Replacements in a minibinder against a glutamyl-tRNA reductase domain

The target is the tetrapyrrole biosynthesis glutamyl-tRNA reductase dimerisation domain-containing protein from Nonomuraea.

Target sequence: MTAPTLLPRTAPVPSWGSSVLVMALRNRAALMCDAELRRLSARVPELDARARDEVGMTVQRVVDAFIGGDLGQRVARDAGLAEALRVLFSLDPSGGRS

Starting binder: MSKEEYFKSSNSSHRLLYFAFYYALSNALRKLSKIVRDEYRKGYSVSQIVKSIEKAGKELRKEAEKEFEKAEKEIEKEEKKEESA

Backbone model:
């Protein structure tokens, strides 16, 4: 296959996994965090709004460190892992090339 | 391709890495949620609960790193077997 078209807008996908994939992981992790915090609020209705906000921000910071430091870095370096996670996270009718 | 189709059609190495990531994050969120629940009901201040979340988060990240490292080693072992056959 010759090089793709001269317009890299359709072709730069192969190397974009590091930053775009990390963003997708952060978005998915935020959804999981939101769901868990909603479950927490339902199970502990006495948790007031201020406590919920402070706890939620702290939990999100922990999750961000998960993605931004350790697992996210490994995902960015492994193309096979990045592809597997991309399929999973993108759910991606609009993001895929099909 | 749906997640389940990809997951079933992928070789075991991608499956292991996906499990490591989702297991670690899901486990961490469940454990942190439990800490909040238990400590709030015991009357701990929000400041104390925040500190507990941060401490547990560090420990859960270390656990997750071990699980991910195990999965990576298992993938390397399986790939070498296939290549040397």
């Amino acid at each position: 296959m010759t090089a793709p078209t001269l317009l890299p807008r359709t072709a730069p996908v192969p190397s974009w996994g590091s930053s775009v994939l990390v963003m997708a992981l952060r978005n998915r992790a935020a959804l999981m965090c939101d769901a868990e915090l909603r479950r927490l609020s339902a199970r502990v209705p006495e948790l007031d709004a201020r406590a919920r906000d402070e706890v939620g921000m702290t939990v999100q910071r922990v999750v961000d460190a998960f993605i931004g430091g350790d697992l996210g870095q490994r995902v960015a370096r492994d193309a096979g892992l990045a592809e597997a996670l991309r399929v999973l996270f993108s759910l991606d009718p609009s993001g895929g090339r099909s | 391709m749906s997640k389940e189709e990809y997951f079933k059609s992928s070789n075991s190495s991608h499956r292991l890495l996906y499990f490591a990531f989702y297991y670690a994050l899901s486990n961490a969120l469940r454990k942190l949620s439990k800490i909040v629940r238990d400590e709030y009901r015991k009357g701990y201040s929000v400041s104390q609960i925040v500190k507990s979340i941060e401490k547990a988060g560090k420990e859960l990240r270390k656990e997750a790193e071990k699980e991910f490292e195990k999965a990576e080693k298992e993938i390397e072992k399986e790939e070498k077997k296939e290549e040397s056959a």

Nothing here is measured in the lab: every structure is computed, and every effect is judged from the predicted interface.

The first mutant combines Tyr6→Arg and Arg61→His in the binder. Tyr6, in a loop, rests on target Ala84 and Val87; Arg61, in the second helix, lies against target Ala65 and Phe66. Introduce both and you get no real shift in predicted binding. Arg6 finds no lasting partner, while His61 meets target Phe66 and Leu71, suggesting that neither original side chain is essential. The starting binder remains the working design.

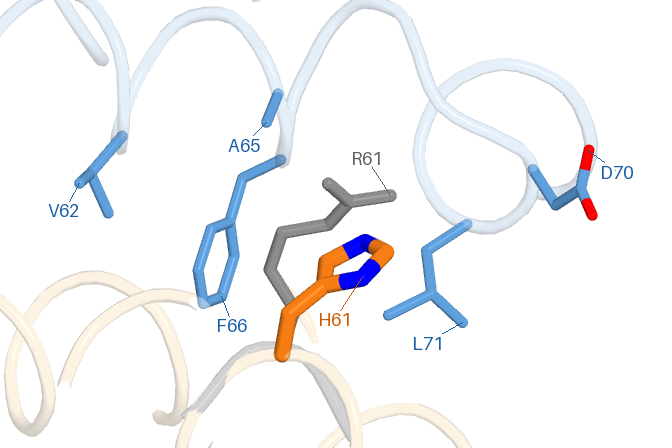
Arg61→His near target Ala65, Phe66 and Leu71, with the old side chain gray, the new one orange and target residues blue. These views use one predicted model apiece and draw its polar contacts as dashes; some don't hold up in repeat predictions, and the text doesn't count them.

Next come Arg41→Ala and Val50→Ile. Arg41, in the first helix, hydrogen-bonds to the target's Arg43 backbone and forms a salt bridge with its Glu46; Val50, in the second, touches target Thr58. The pair greatly weakens predicted binding and is dropped. Ile50 keeps Thr58 and adds target Glu54, but Ala41 reaches nothing, so the lost polar anchor is the likelier cause.

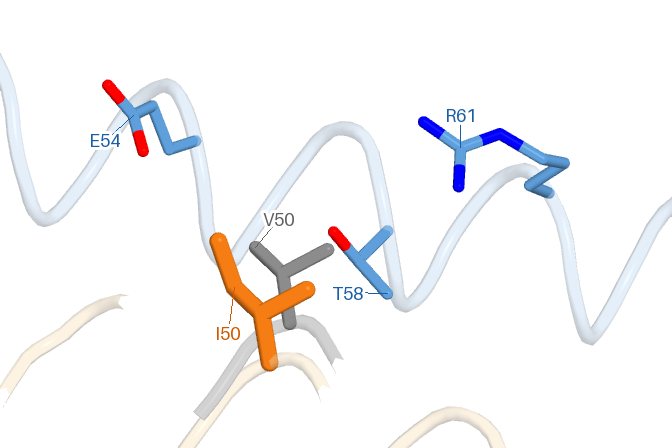
Val50→Ile beside target Glu54 and Thr58.

Arg30→Ser and Gly57→Trp alter residues that only graze target Glu36 and Val62, respectively. With these, modelled binding comes out about level with the working design, which stays. Ser30 remains marginal. Trp57 covers target Val62, Val63 and Phe66, but binder Ala28 and Leu32 lose their contacts with that patch, so the indole may simply trade one set of contacts for another.

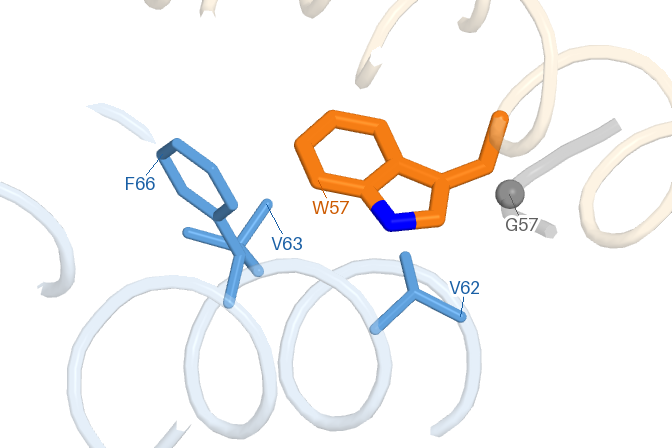
Gly57→Trp with target Val62, Val63 and Phe66.

Arg41→Lys revisits the link to target Arg43 and Glu46, alongside Leu60→Ile, where the leucine brushes target Phe66. Predicted affinity after these replacements is reduced, and neither is kept. Both new residues lack steady contacts. Positive charge alone seems insufficient at 41, perhaps because lysine lacks arginine's reach and spread of hydrogen-bond donors.

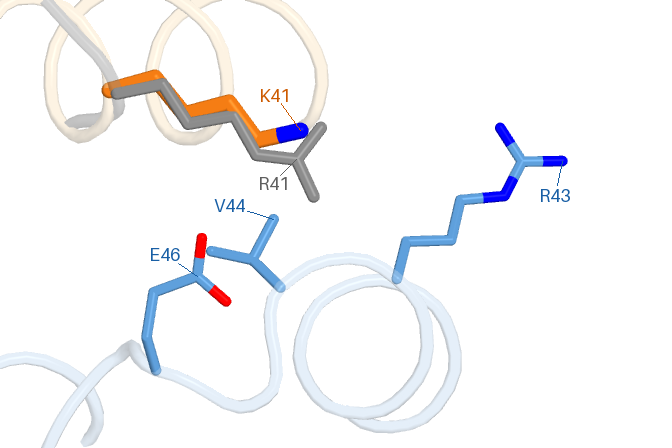
Arg41→Lys near target Arg43, Val44 and Glu46.

Val50→Ala shortens the side chain on target Thr58, and Glu72→Lys reverses the charge of a second-helix residue paired with target Arg74. Bearing both, the binder is expected to bind less strongly, so they are discarded. Ala50 still touches Thr58, but Lys72 puts like charges together, and binder Leu25 and Ile53 each lose a hydrophobic contact. Repulsion and looser packing could both contribute.

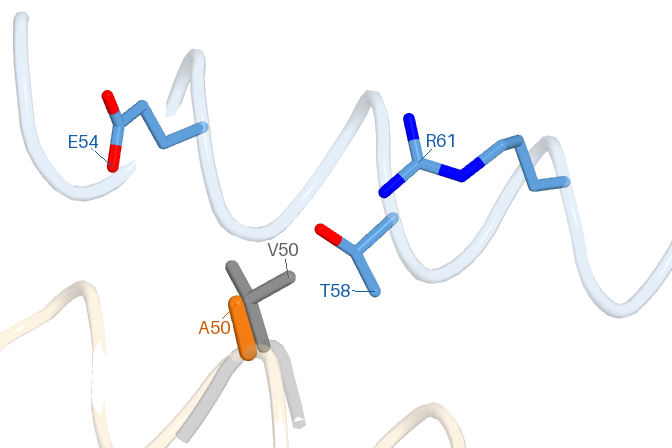
Val50→Ala beside target Thr58.

Leu29→Phe and Ile53→Lys involve both helices: Leu29 sits among target Met32, Cys33, Glu36 and Val63, and Ile53 against target Val55, Thr58 and Val59. The prediction classes this mutant as strongly affinity-reducing, and it is set aside. No reliable binding arrangement emerges, so new contacts cannot be read. A crowding ring or a charge among the valines could be responsible.

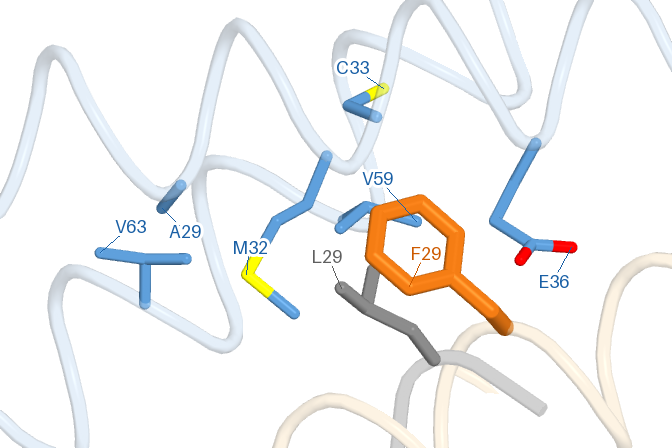
Leu29→Phe with target Met32, Cys33, Glu36 and Val63.

His14→Tyr is paired with Arg41→Ile. His14, early in the first helix, touches target Gly80 and Ala84 and hydrogen-bonds to the Gly80 backbone; Arg41 holds target Arg43 and Glu46. Make these replacements and predicted binding falls steeply, leaving the working design as it was. Tyr14 adds target Leu81 but loses the hydrogen bond, and Ile41 has no steady contact. Losing that anchor again seems the likelier problem.

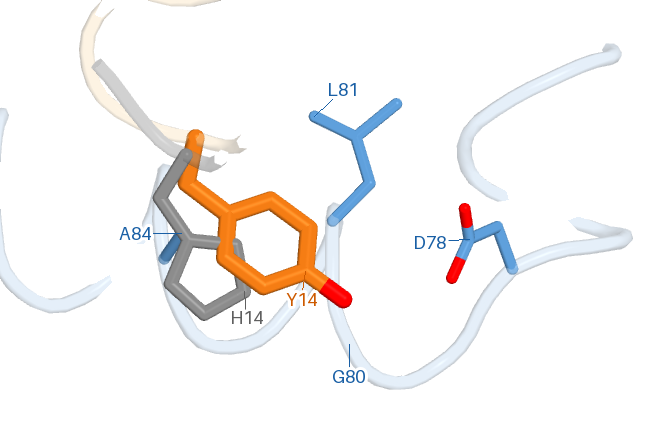
His14→Tyr near target Gly80, Leu81 and Ala84.

Leu29→Thr changes the residue nestled by target Met32 and Val63, while Glu72→Lys again changes the partner of target Arg74. Together they weaken modelled binding and are not retained. Thr29 loses Met32, binder Ser33 loses its hydrogen bond to target Glu36, and Lys72 faces a like charge. A short, polar threonine probably fills this site poorly, though the charge reversal may explain the decline too.

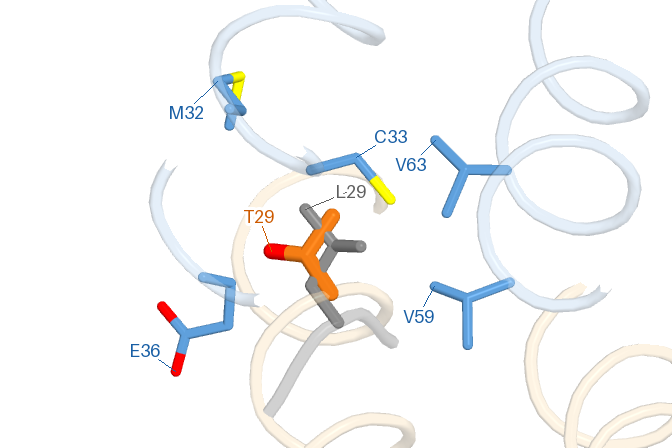
Leu29→Thr with target Met32, Cys33, Glu36 and Val63.

Leu29→Val probes the same site, with Glu65→Asp at a second-helix residue lying against target Asp70. With these, predicted binding is far weaker than for the working design, which stands. Val29 loses target Met32 and Val63, while Asp65 stays near the like-charged Asp70. Leucine's length and shape seem to matter, although no mutant changes it alone.

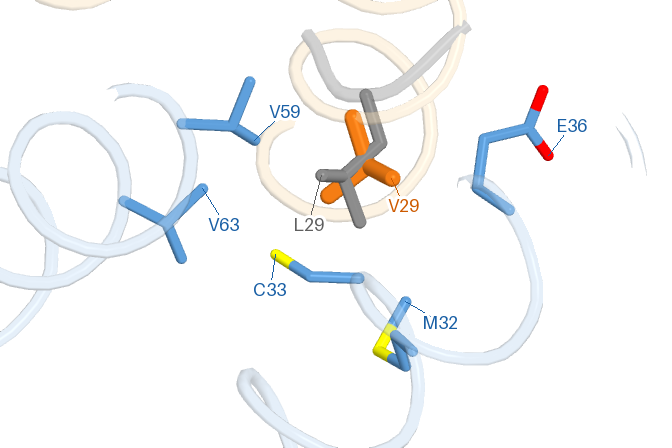
Leu29→Val with target Met32, Cys33, Glu36 and Val63.

In Tyr18→Phe and Glu69→Lys, the first-helix tyrosine leans on target Leu88, and the second-helix glutamate just reaches target Arg74. Computed affinity afterward is essentially unchanged, so neither is adopted. Phe18 touches target Leu88 and Phe89, suggesting the hydroxyl is dispensable. Lys69 approaches Arg74 without an evident net penalty, perhaps because the glutamate contributed little.

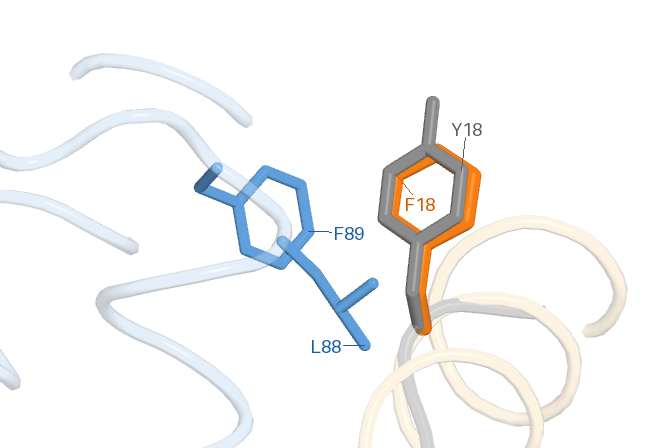
Tyr18→Phe near target Leu88 and Phe89, with the old binder superimposed on the new pose.

Tyr40→Phe accompanies Glu78→Lys. Tyr40 lies on Glu46 and Leu47 in a target loop, hydrogen-bonding to the Glu46 backbone; Glu78 has no regular partner. Carrying both, the binder is predicted to bind about as strongly, and the working design stays. Phe40 gives up the hydrogen bond but keeps the packing and adds target Val44, so the ring probably does most of the work. Lys78 stays out of the interface.

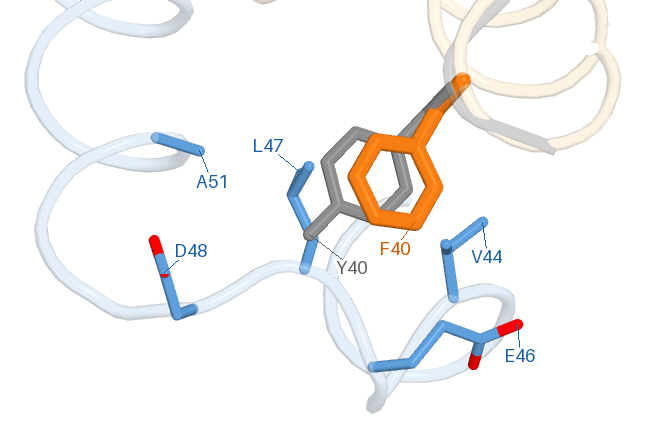
Tyr40→Phe beside target Val44, Glu46 and Leu47.

Phe21→Ile and Arg61→Ile follow. Phe21 reaches from the first helix to target Leu25, Ile67, Leu71 and Phe89; Arg61 lies on target Ala65 and Phe66. This mutant is predicted to be roughly affinity-neutral and is not taken forward. Ile61 preserves both contacts, whereas Ile21 keeps only Leu71. The contacts do not explain why that loss is tolerated.

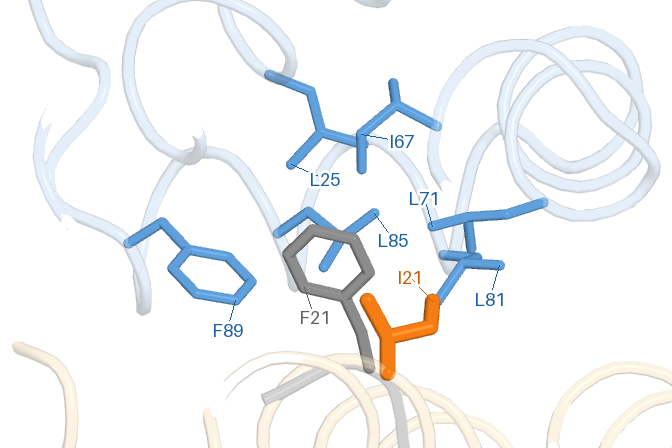
Phe21→Ile among target Leu25, Ile67, Leu71 and Phe89.

Tyr22→Arg changes a first-helix residue touching target Met32, and comes with Arg61→Ile over target Ala65 and Phe66. Introduce these and you get an improvement in predicted binding, making this the working design. Arg22 lies against target Phe89, binder Tyr18 gains that ring and a hydrogen bond to the target's Leu88 backbone, and binder Phe21 gains target Phe66. Arginine can stack on aromatic rings, and isoleucine suits its retained nonpolar partners, but neither replacement can be credited alone.

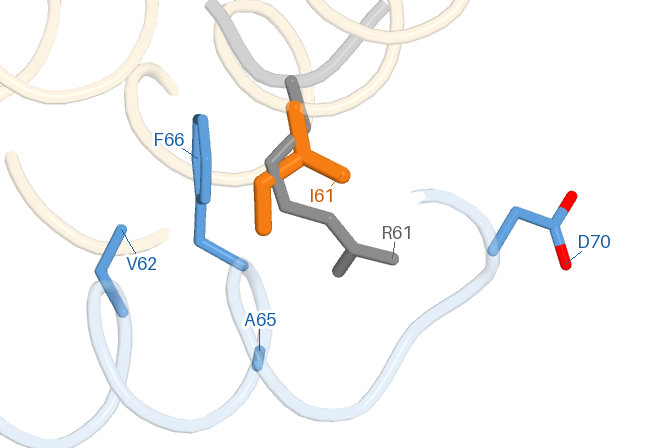
Arg61→Ile beside target Ala65 and Phe66.

On this background come Tyr18→Ala and Glu69→Asp. Tyr18 now touches target Leu85, Leu88 and Phe89, with that backbone hydrogen bond, and Glu69 skims target Arg74. The pair improves predicted binding and becomes the working design. Ala18 sits against target Ala84, Leu85 and Leu88, and Asp69 forms a salt bridge with Arg74, although binder Lys3 and Tyr6 lose their contacts. A snugger helix fit, the new ion pair, or both may account for the gain.

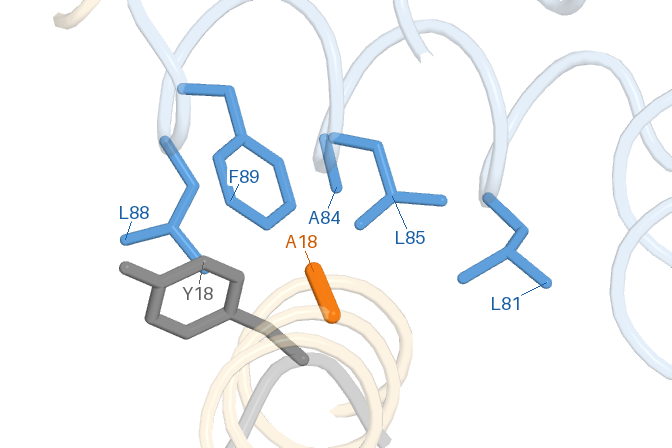
Tyr18→Ala with target Ala84, Leu85, Leu88 and Phe89.

Leu17→Tyr and Ile49→Phe enlarge one residue in each helix, in light contact with target Leu81 and Val55, respectively. With both, modelled binding is much weaker than for the working design, and they are dropped. Tyr17 touches Leu81 and hydrogen-bonds to target Arg74, and Phe49 meets target Ala51 and Val55. However, binder Leu25 and Leu29 both lose target Val63, and Leu29 also loses target Glu36. The added bulk may lever the central residues away.

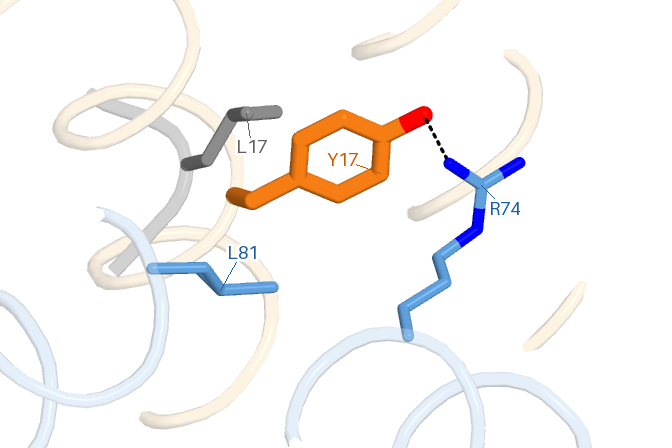
Leu17→Tyr near target Arg74 and Leu81.

Phe21→Leu comes with Glu54→Trp. Phe21 now spans target Leu25, Phe66, Ile67, Leu71, Val75, Leu85 and Phe89; Glu54, in the second helix, touches target Thr58 and pairs with target Arg61. Expected affinity after the replacements is lower, so neither is kept. Leu21 retains only Phe66, Leu71 and Leu85, and Trp54 lies on target Arg61 and Val62 without the salt bridge. Since isoleucine was tolerated at 21 on an earlier background, the lost ion pair may matter more.

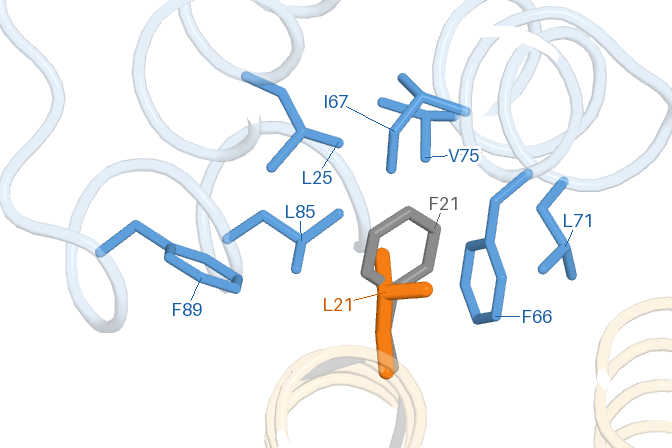
Phe21→Leu among target Leu25, Phe66, Ile67, Leu71 and Phe89.

His14→Asp and Arg41→Tyr act at opposite ends of the first helix, where His14 now touches target Gly80 and Leu81, and Arg41 still holds target Arg43 and Glu46. Bearing these, the binder has about the same predicted affinity, and the working design stays. Asp14 keeps both contacts despite nearing target Asp78. Tyr41 rests on target Val44 and Glu46 and hydrogen-bonds to the latter. Alanine, lysine and isoleucine all lost touch here, so engaging this loop seems to matter more than charge.

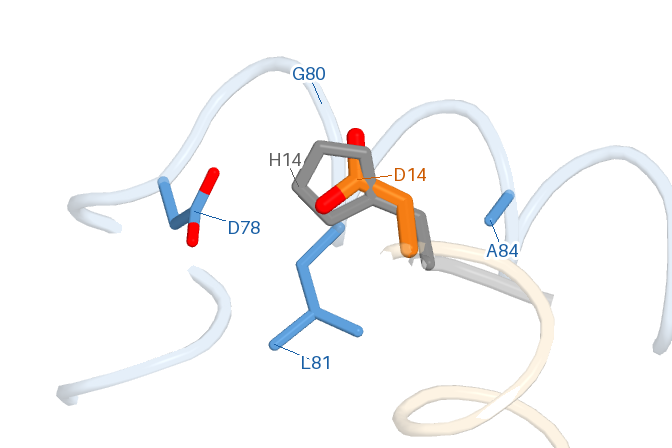
His14→Asp near target Asp78, Gly80 and Leu81.

The best design overall carries Tyr18→Ala, Tyr22→Arg, Arg61→Ile and Glu69→Asp, and is predicted to bind better than the start, with a confidently modelled interface.

Final binder: MSKEEYFKSSNSSHRLLAFAFRYALSNALRKLSKIVRDEYRKGYSVSQIVKSIEKAGKELIKEAEKEFDKAEKEIEKEEKKEESA

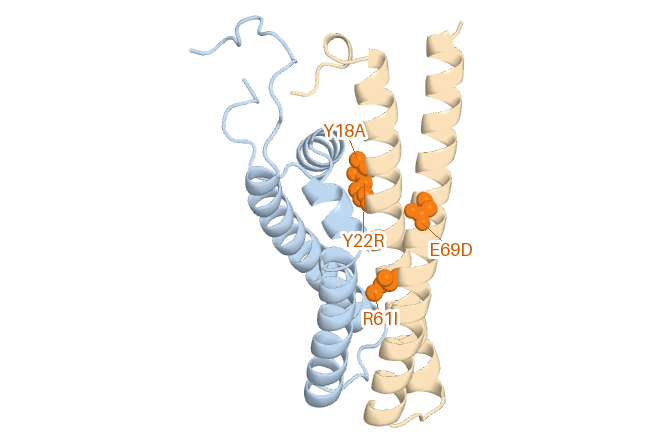
The final complex, target pale blue and binder pale orange, with side chains that differ from the start as orange spheres.

Allowing that every replacement was tried in a pair, the predictions favor a hydrophobic center held by polar contacts at its edges. In the binder, Leu25, Leu29 and Ile53 cover the target surface around Met32, Val55, Val59 and Val63, with leucine preferred at 29. Position 21 suits a hydrophobic side chain and 40 an aromatic ring. Small Ala18 and Arg22 suit the target's Leu88 and Phe89 region, in combination with Ile61 on its Phe66 and Asp69 by its Arg74.

Binder position 41 favors a long hydrogen-bonding side chain, arginine or tyrosine, that reaches target Glu46. Acidic residues are favored at 54, facing target Arg61, and at 69 and 72, facing target Arg74. The predictions argue against shortening Leu29, putting a charge at 53, placing lysine at 72, letting go of the Glu46 loop, or enlarging 17 and 49 together at the expense of the central packing.